The starting design, a 63-residue minibinder, lay against 3-deoxy-D-manno-octulosonate 8-phosphate phosphatase from Bacteroidota, pairing its second strand with a target strand while its first helix covered the adjoining loop. All structures and effects described here came from computation, not from experiment.

Target sequence: MKIKLLILDVDGTMTNGQIHVSAHGELFKSFNAKDGHGIRSAMQEGVEVAIISTSNSRDIIGARMQMLGISRYYAGPQDKLDVLESWMQELDIEKDSIAFVGDDLNDKTIMEYVGLAACPQDAVEEIKLLVDVVLSKRGGEGCVREFIDRFILSTED

Starting binder sequence: GKAVLVFNDDNDRVIVAPLSDPSDEEDKEYNQEVYDVMTEYFEEKGLDEDLEEFKKMFEEFLQ

Computed backbone of the complex, before any changes:
């Protein structure tokens, strides 16, 4: 399988899932630098990297995406599969060329749809039983880098 | 105006915190809360050098 589109969740995948919040909303997110390098390398190989998050912390997510050069991302209440299907029409891409990495039950329908689904080591048990790949690294601790190294950068198989 | 504080450390953390322009009194309270919470985060993790660097960056942003 050749991956053309990598879709990433944020909370619990690019982060460890902790929410640093006050009465004013979410104050910051802590990402992983090695994930960032992996994402840039995947994009240099011609893979589209995109984000679908149910978080409403659009400023935090937008800033991180700008740092990484990711132009395609959604943060909001829409169902993740609905968002993906709209992008597939724009990109003229088939589900068998799509990978998704996420960690929790709101990812279930998109995981069942895509050609390759993966989760971090610390994803909830039901998700671990569902996905094609359980990664060895935890969310926010390099699991996205691990996925990219194993399934994007190592692949002339 | 709105700004983003980006802090990187030797442990591969990339912390992204949007801060508000300090010209508004409510925005000053928000920014102080970000400072207090991040200070506690660094202290709990024993990241003293990172905490010192963060404090310097934060003070420069608000000055």
């Amino acid at each position: 399988m050749k991956i053309k589109l990598l879709i990433l969740d944020v909370d619990g995948t690019m982060t460890n899932g902790q929410i640093h919040v006050s009465a004013h909303g979410e104050l910051f997110k802590s990402f992983n630098a090695k994930d960032g390098h992996g994402i840039r390398s995947a994009m240099q190989e011609g893979v589209e990297v995109a984000i679908i998050s149910t978080s409403n912390s659009r400023d935090i997510i937008g800033a991180r995406m700008q740092m990484l050069g990711i132009s395609r991302y959604y943060a909001g209440p829409q169902d993740k599969l609905d968002v993906l299907e709209s992008w597939m029409q724009e990109l003229d891409i088939e589900k068998d060329s799509i990978a998704f990495v996420g960690d929790d039950l709101n990812d279930k329908t998109i995981m069942e749809y895509v050609g390759l689904a993966a989760c971090p080591q610390d994803a909830v048990e039901e998700i671990k039983l569902l996905v094609d790949v359980v990664l060895s690294k935890r969310g926010g601790e390099g699991c996205v880098r691990e996925f990219i190294d194993r399934f994007i950068l190592s692949t002339e198989d | 105006g709105k700004a983003v504080l980006v802090f990187n450390d030797d442990n591969d953390r990339v912390i992204v915190a949007p801060l508000s322009d300090p010209s508004d009194e409510e925005d000053k309270e928000y920014n102080q809360e970000v400072y207090d919470v991040m200070t506690e985060y660094f202290e709990e993790k024993g990241l003293d050098e990172d905490l010192e660097e963060f404090k310097k960056m934060f003070e420069e942003f608000l000055q």

Binder D12, V14 and V16 formed backbone hydrogen bonds with target A33, F31 and K29, respectively. The binder's first strand reached target D59, A63 and M67, and its helix met target H20, S22, H24, L27 and F28. Each candidate was built from and compared with the working design, the best obtained up to that point. All replacements were in the binder.

The first candidate, I15→R, changed a second-strand residue that rested against target F28 and S30. The model expected binding to fall, and it could not place the binder reliably. A long, charged side chain was probably a poor substitute for isoleucine beside an aromatic ring.

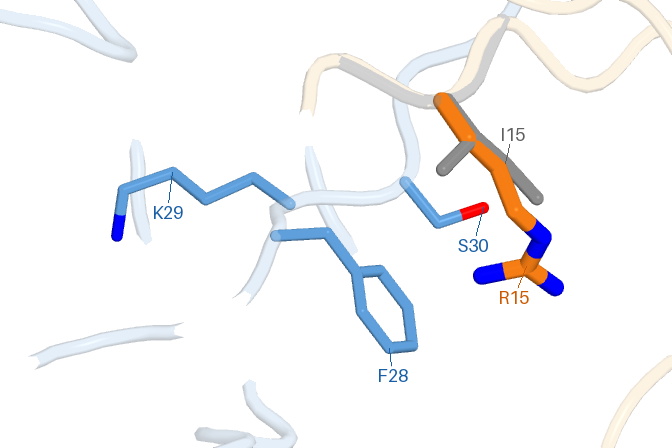
I15→R beside target F28, K29 and S30, with the old side chain gray, the new one orange and target residues blue. Each close-up shows one of several predicted models, with close polar atoms joined by dashes; the text follows the consensus of the predictions, so the two can differ.

V16→L/A17→E/Y30→A altered both strand and helix. V16 had touched target F31 and I60, A17 had grazed target L27 and F28, and Y30 had lain against target H24 and L27. This variant was predicted to bind less avidly than the working design, and no dependable arrangement emerged. Crowding at 16, charge near nonpolar groups at 17 or loss of the ring at 30 could each have contributed.

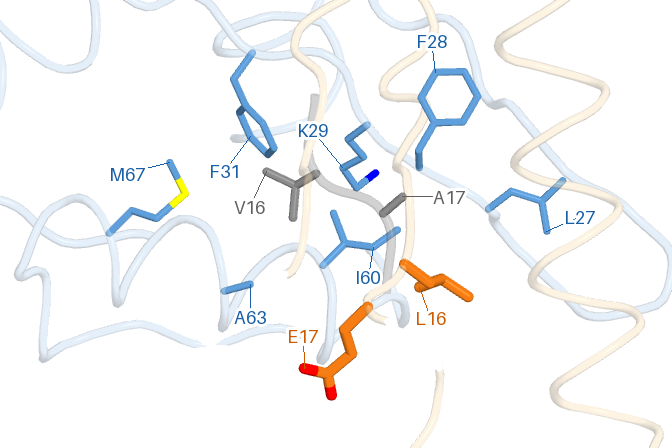
V16→L/A17→E, laid onto the earlier design's pose, near target L27, F28, F31 and I60.

E33→K reversed the charge of a helix residue that hydrogen-bonded to target S22 and H24. It was expected to weaken binding, and the binder's position became uncertain. Lysine cannot accept hydrogen bonds as glutamate does, and its positive charge may have suited this loop poorly.

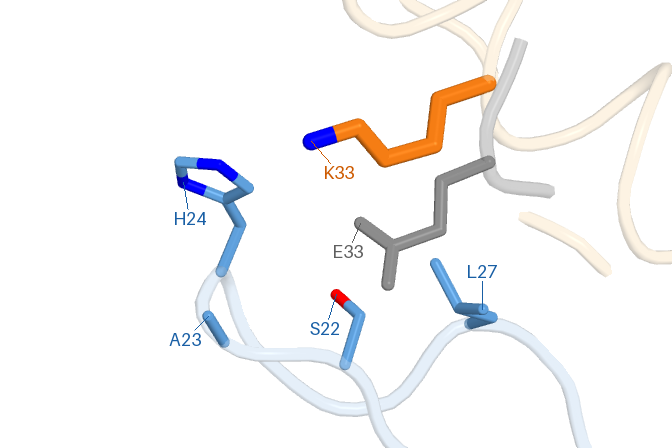
E33→K near target S22, H24 and L27.

V14→M/A17→F/E33→L enlarged V14, which sat against target F31, A33 and R64, and lightly engaged A17, while removing the polar group that E33 offered target S22 and H24. The computed annotation was affinity-reducing. No reliable complex was obtained, possibly because the bulkier strand residues obstructed pairing.

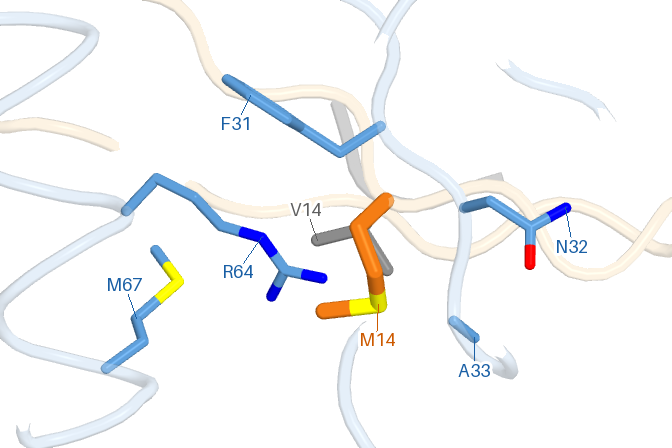
V14→M near target F31, A33, R64 and M67.

V14→R/I15→S/M38→F changed the same valine and two residues touching target F28, one in the strand and one in the helix. The prediction was that the binder might well hold the target less avidly, and its placement was again unresolved. Arginine near target R64 could have been repulsive and serine offered less nonpolar surface, but the effects were not separated.

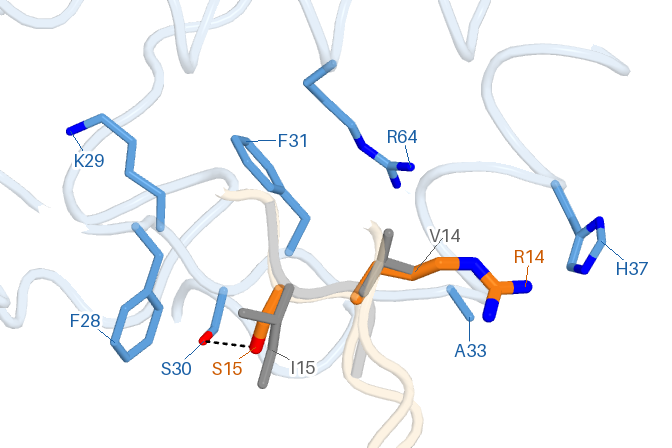
V14→R/I15→S near target F28, S30, F31 and R64.

E33→L/Y41→E replaced the helix glutamate that bonded to target S22 and H24 and the tyrosine that lay against target H20 and F28. The model expected binding to hold, and the working design was kept. L33 settled against target L27, while E41 only brushed target F28. Binder V37 also reached target F28, and binder Y30 bonded to the backbone of target E26. These gains may have offset the losses, suggesting that the hydrogen bonds at 33 were not indispensable.

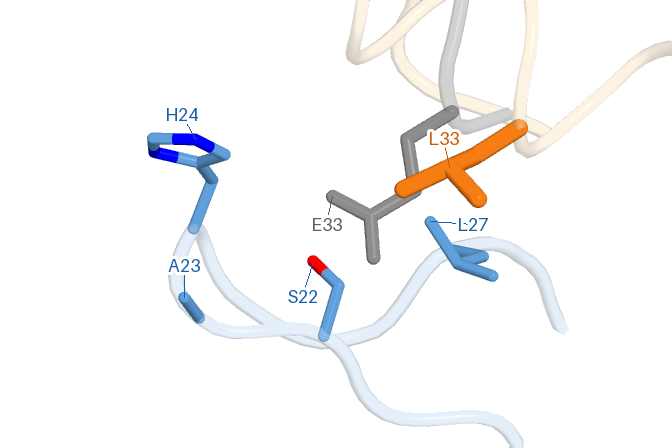
E33→L near target S22, H24 and L27.

R13→K/A17→P involved two second-strand residues with only glancing contacts, R13 with target S30 and F31, and A17 with target L27 and F28. The variant was judged likely to bind less avidly, and the model gave no trustworthy placement. Proline, which lacks an amide hydrogen and restricts the backbone, was the more plausible cause, although it was not tested alone.

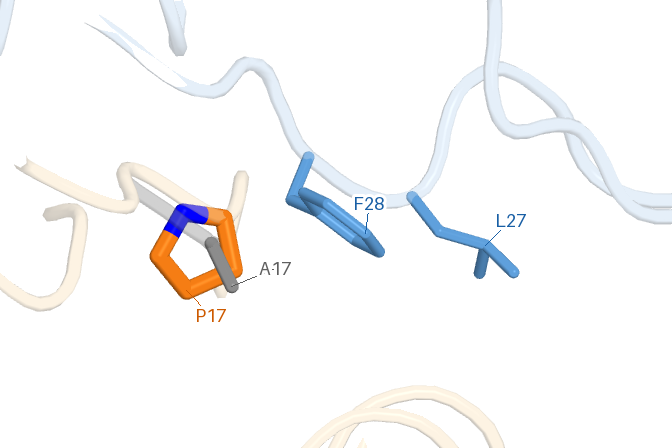
A17→P beside target L27 and F28.

V16→T/P18→K put polar side chains where V16 had met target F31 and I60, and P18 had met target D59 and I60. The pair was expected to weaken binding and yielded no well-defined complex. Although lysine could in principle have paired with target D59, both replacements probably made the surface facing target I60 too polar.

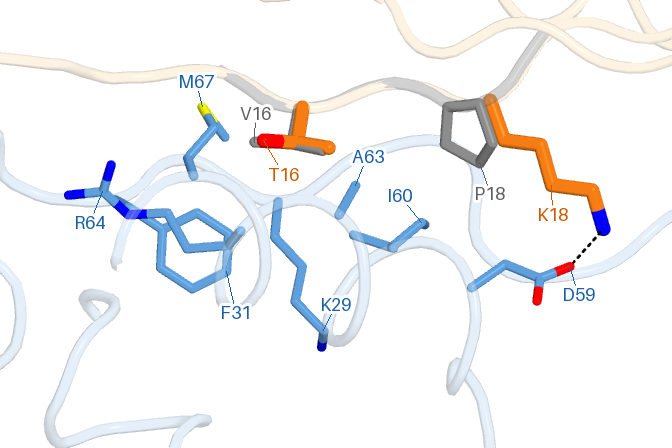
V16→T/P18→K near target F31, D59 and I60.

K2→Q/Y41→T removed the first-strand charge that formed a salt bridge with target D59, along with the ring adjoining target H20 and F28. It was predicted to be affinity-reducing, with the binding arrangement left in doubt. Because an earlier candidate had tolerated losing that ring, the salt bridge may have mattered, though threonine itself could also have been at fault.

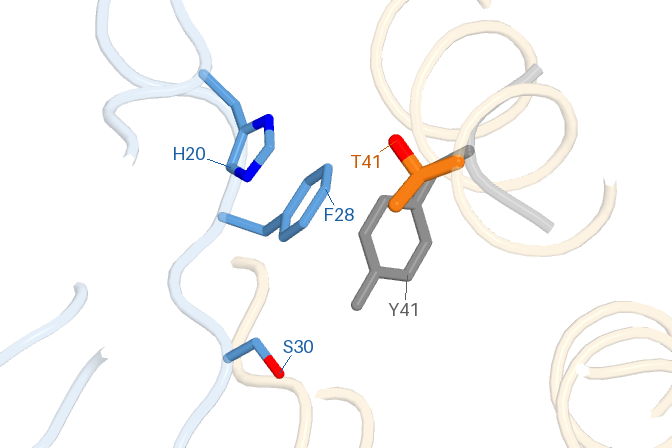
Y41→T near target H20, F28 and S30.

R13→N/E33→D shortened both the strand residue skimming target S30 and F31 and the helix residue bonded to target S22 and H24. With these replacements, the binder was predicted to bind far more avidly, and it became the working design. N13 remained peripheral, whereas D33 kept the hydrogen bond to target S22 and added contact with target L27. Binder V37 also gained contact with target F28. The shorter acid may have let the helix seat more closely, but removing the arginine could have contributed as well.

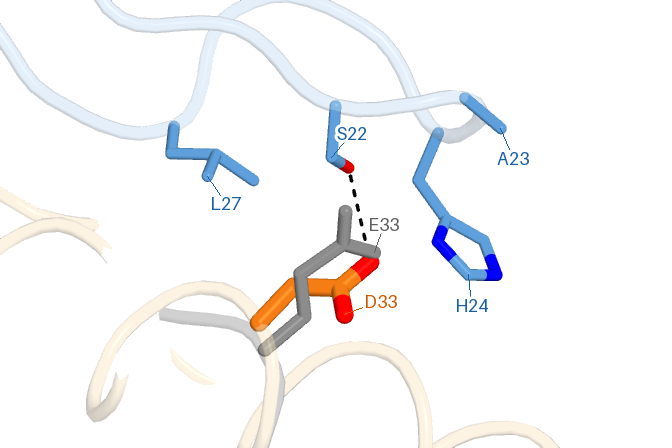
E33→D near target S22, H24 and L27.

A17→M lengthened the strand residue at the margin of target L27 and F28. The model expected binding to fall. Methionine made no firmer contact, and binder Y41 lost touch with target H20, although binder Y30 gained a bond to the backbone of target E26. The extra bulk may have displaced the helix, consistent with the setbacks in every earlier candidate that replaced this alanine.

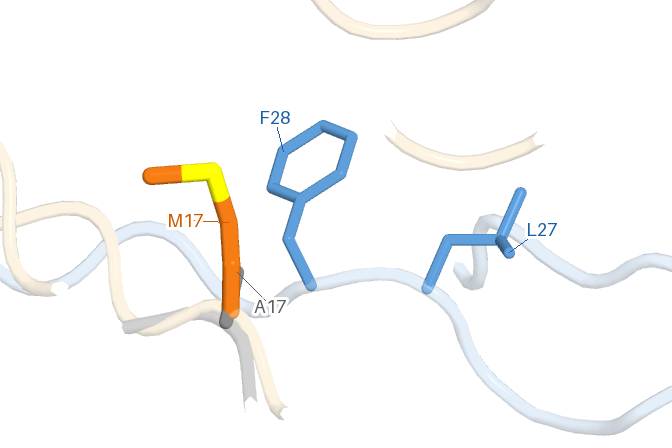
A17→M beside target L27 and F28.

Y41→W enlarged the helix ring that rested on target H20 and F28. This variant was computed to bind less avidly than the working design. Tryptophan kept target F28 but exchanged target H20 for S30, to which binder N13 also formed a hydrogen bond. The larger ring apparently fitted less well despite these new contacts.

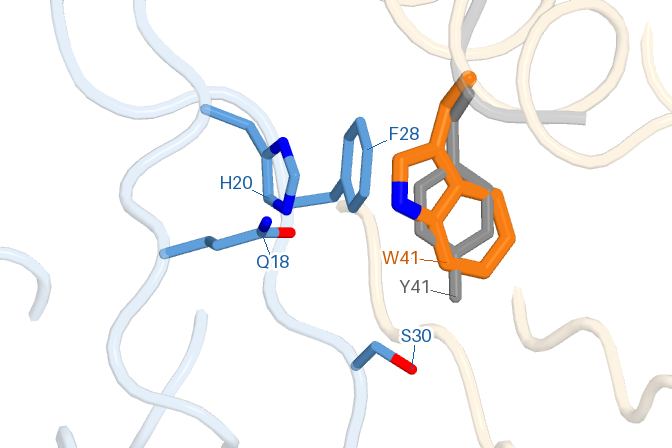
Y41→W near target H20, F28 and S30.

K2→R/Y41→F made conservative changes to the lysine paired with target D59 and the tyrosine against target H20 and F28. It was expected to weaken binding. The salt bridge and both ring contacts persisted, so the contacts did not explain the result.

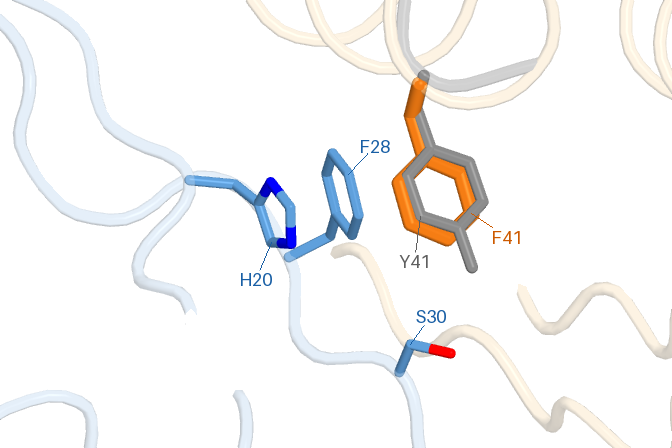
Y41→F near target H20, F28 and S30.

D12→G removed a side chain that lay against target K34 and formed a salt bridge with it, at the start of the paired strand. The replacement was predicted to enhance affinity and was carried forward. Glycine lost the target K34 contacts but kept the backbone bond to target A33. Its conformational freedom may have eased strand pairing enough to outweigh an exposed salt bridge.

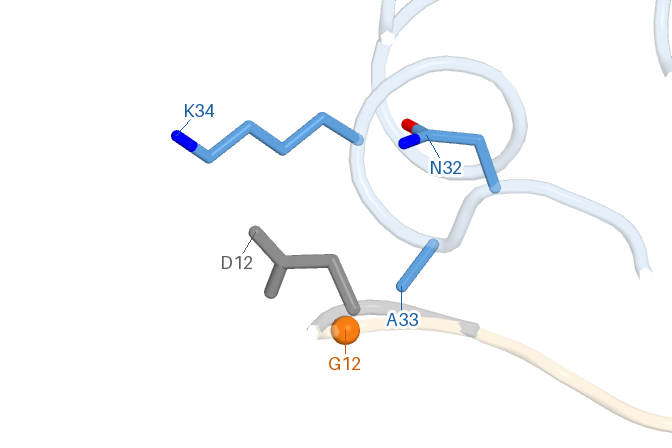
D12→G near target N32, A33 and K34.

Y30→F removed the hydroxyl from the helix residue covering target H24 and L27. The modelled binder appeared to bind less avidly. F30 kept those contacts and touched target E26, and binder E29 bonded to target H24. However, binder Y41 lost contact with target H20, and two hydrogen bonds then present in the working design disappeared: binder D33 to target H24 and binder Y41 to target S30. The hydroxyl, which had reached the target E26 backbone in some candidates, may have helped position the helix.

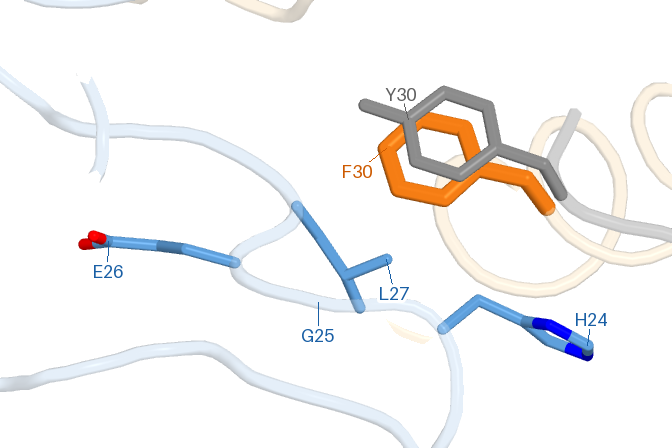
Y30→F near target H24, E26 and L27.

I15→V/V37→A/M38→I reshaped three residues around target F28, of which I15 also touched target S30 and V37 touched target L27. The model expected binding to fall. All three still reached target F28, but their other contacts were lost. Binder A17 gained contact with target F28, Y41 shifted from target H20 toward S30, and D33 lost its bond to target H24. Together, the replacements probably loosened the fit of this nonpolar cluster.

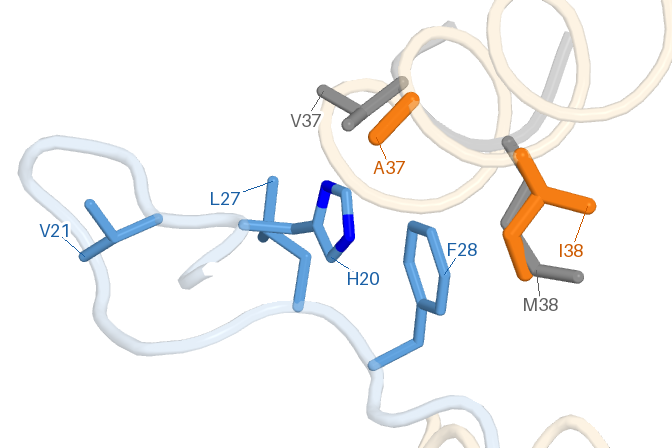
V37→A/M38→I near target H20, L27 and F28.

P18→V exchanged the second-strand proline that adjoined target D59 and I60. The variant was predicted to bind more avidly and became the working design. Valine kept both contacts and, being well suited to strands, may have given better backbone geometry. Binder E29 and Y30 gained hydrogen bonds to target H24 and the E26 backbone, respectively, while those from binder D33 to target H24 and binder Y41 to target S30 were lost.

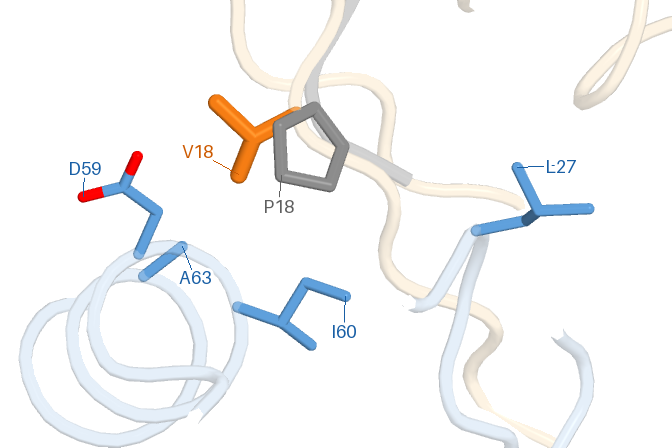
P18→V near target D59, I60 and A63.

V4→P/F7→I/V37→A changed two first-strand residues, V4 against target A63 and F7 with no persistent target contact, plus the helix valine touching target L27 and F28. The combination was expected to improve binding and was adopted. P4 only grazed target A63, I7 stayed out of the interface, and A37 retained just target F28, while binder Y41 regained its bond to target S30. These contacts did not readily explain the gain. V37→A had also appeared in a candidate predicted to be weaker, so no single replacement could be credited.

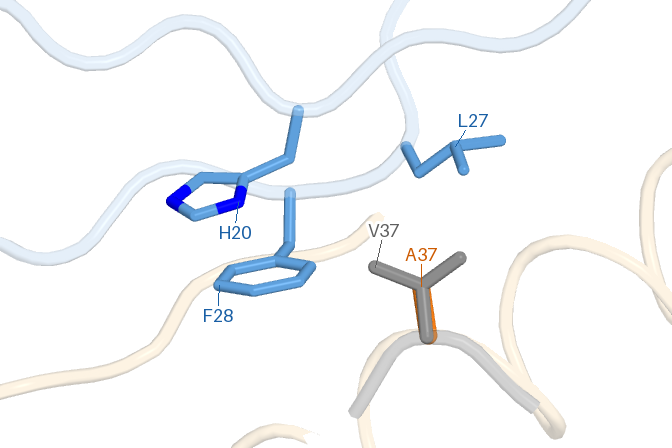
V37→A near target H20, L27 and F28.

This candidate was the best overall, with a confidently modelled interface and predicted binding far better than at the start. It carried V4→P/F7→I/D12→G/R13→N/P18→V/E33→D/V37→A.

Final binder sequence: GKAPLVINDDNGNVIVAVLSDPSDEEDKEYNQDVYDAMTEYFEEKGLDEDLEEFKKMFEEFLQ

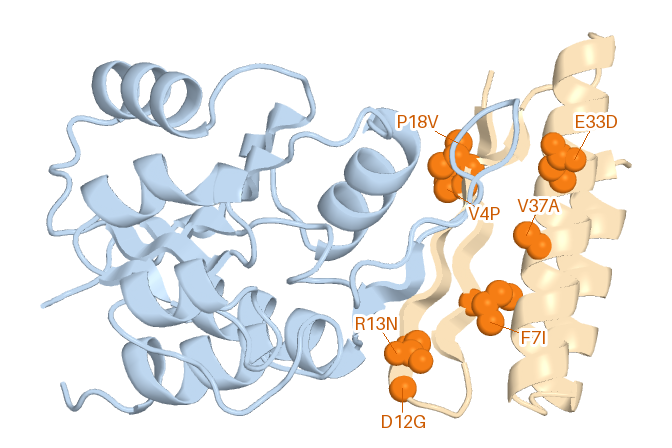
The final complex, with the target pale blue, the binder pale orange and side chains that differ from the start shown as orange spheres.

For this target, the predictions favored a strand paired through binder positions 12, 14 and 16 with target A33, F31 and K29. Its preferred side chains were compact or nonpolar: glycine at 12, valine at 14, 16 and 18, isoleucine at 15 and alanine at 17. In the binder's first strand, K2 paired with target D59 and V6 touched target M67. In the helix, the predictions favored tyrosine at 30 over the loop containing target H24 and L27, a short acid at 33 for target S22 (tested together with asparagine at 13), and nonpolar residues at 34, 37 and 38 against target L27 and F28, flanked by tyrosine at 41. They argued against arginine at 15, lysine at 33, added bulk at 17, phenylalanine at 30 and tryptophan at 41 and, on evidence from combined replacements only, against larger or polar residues at 14 and 16 and lysine at 18.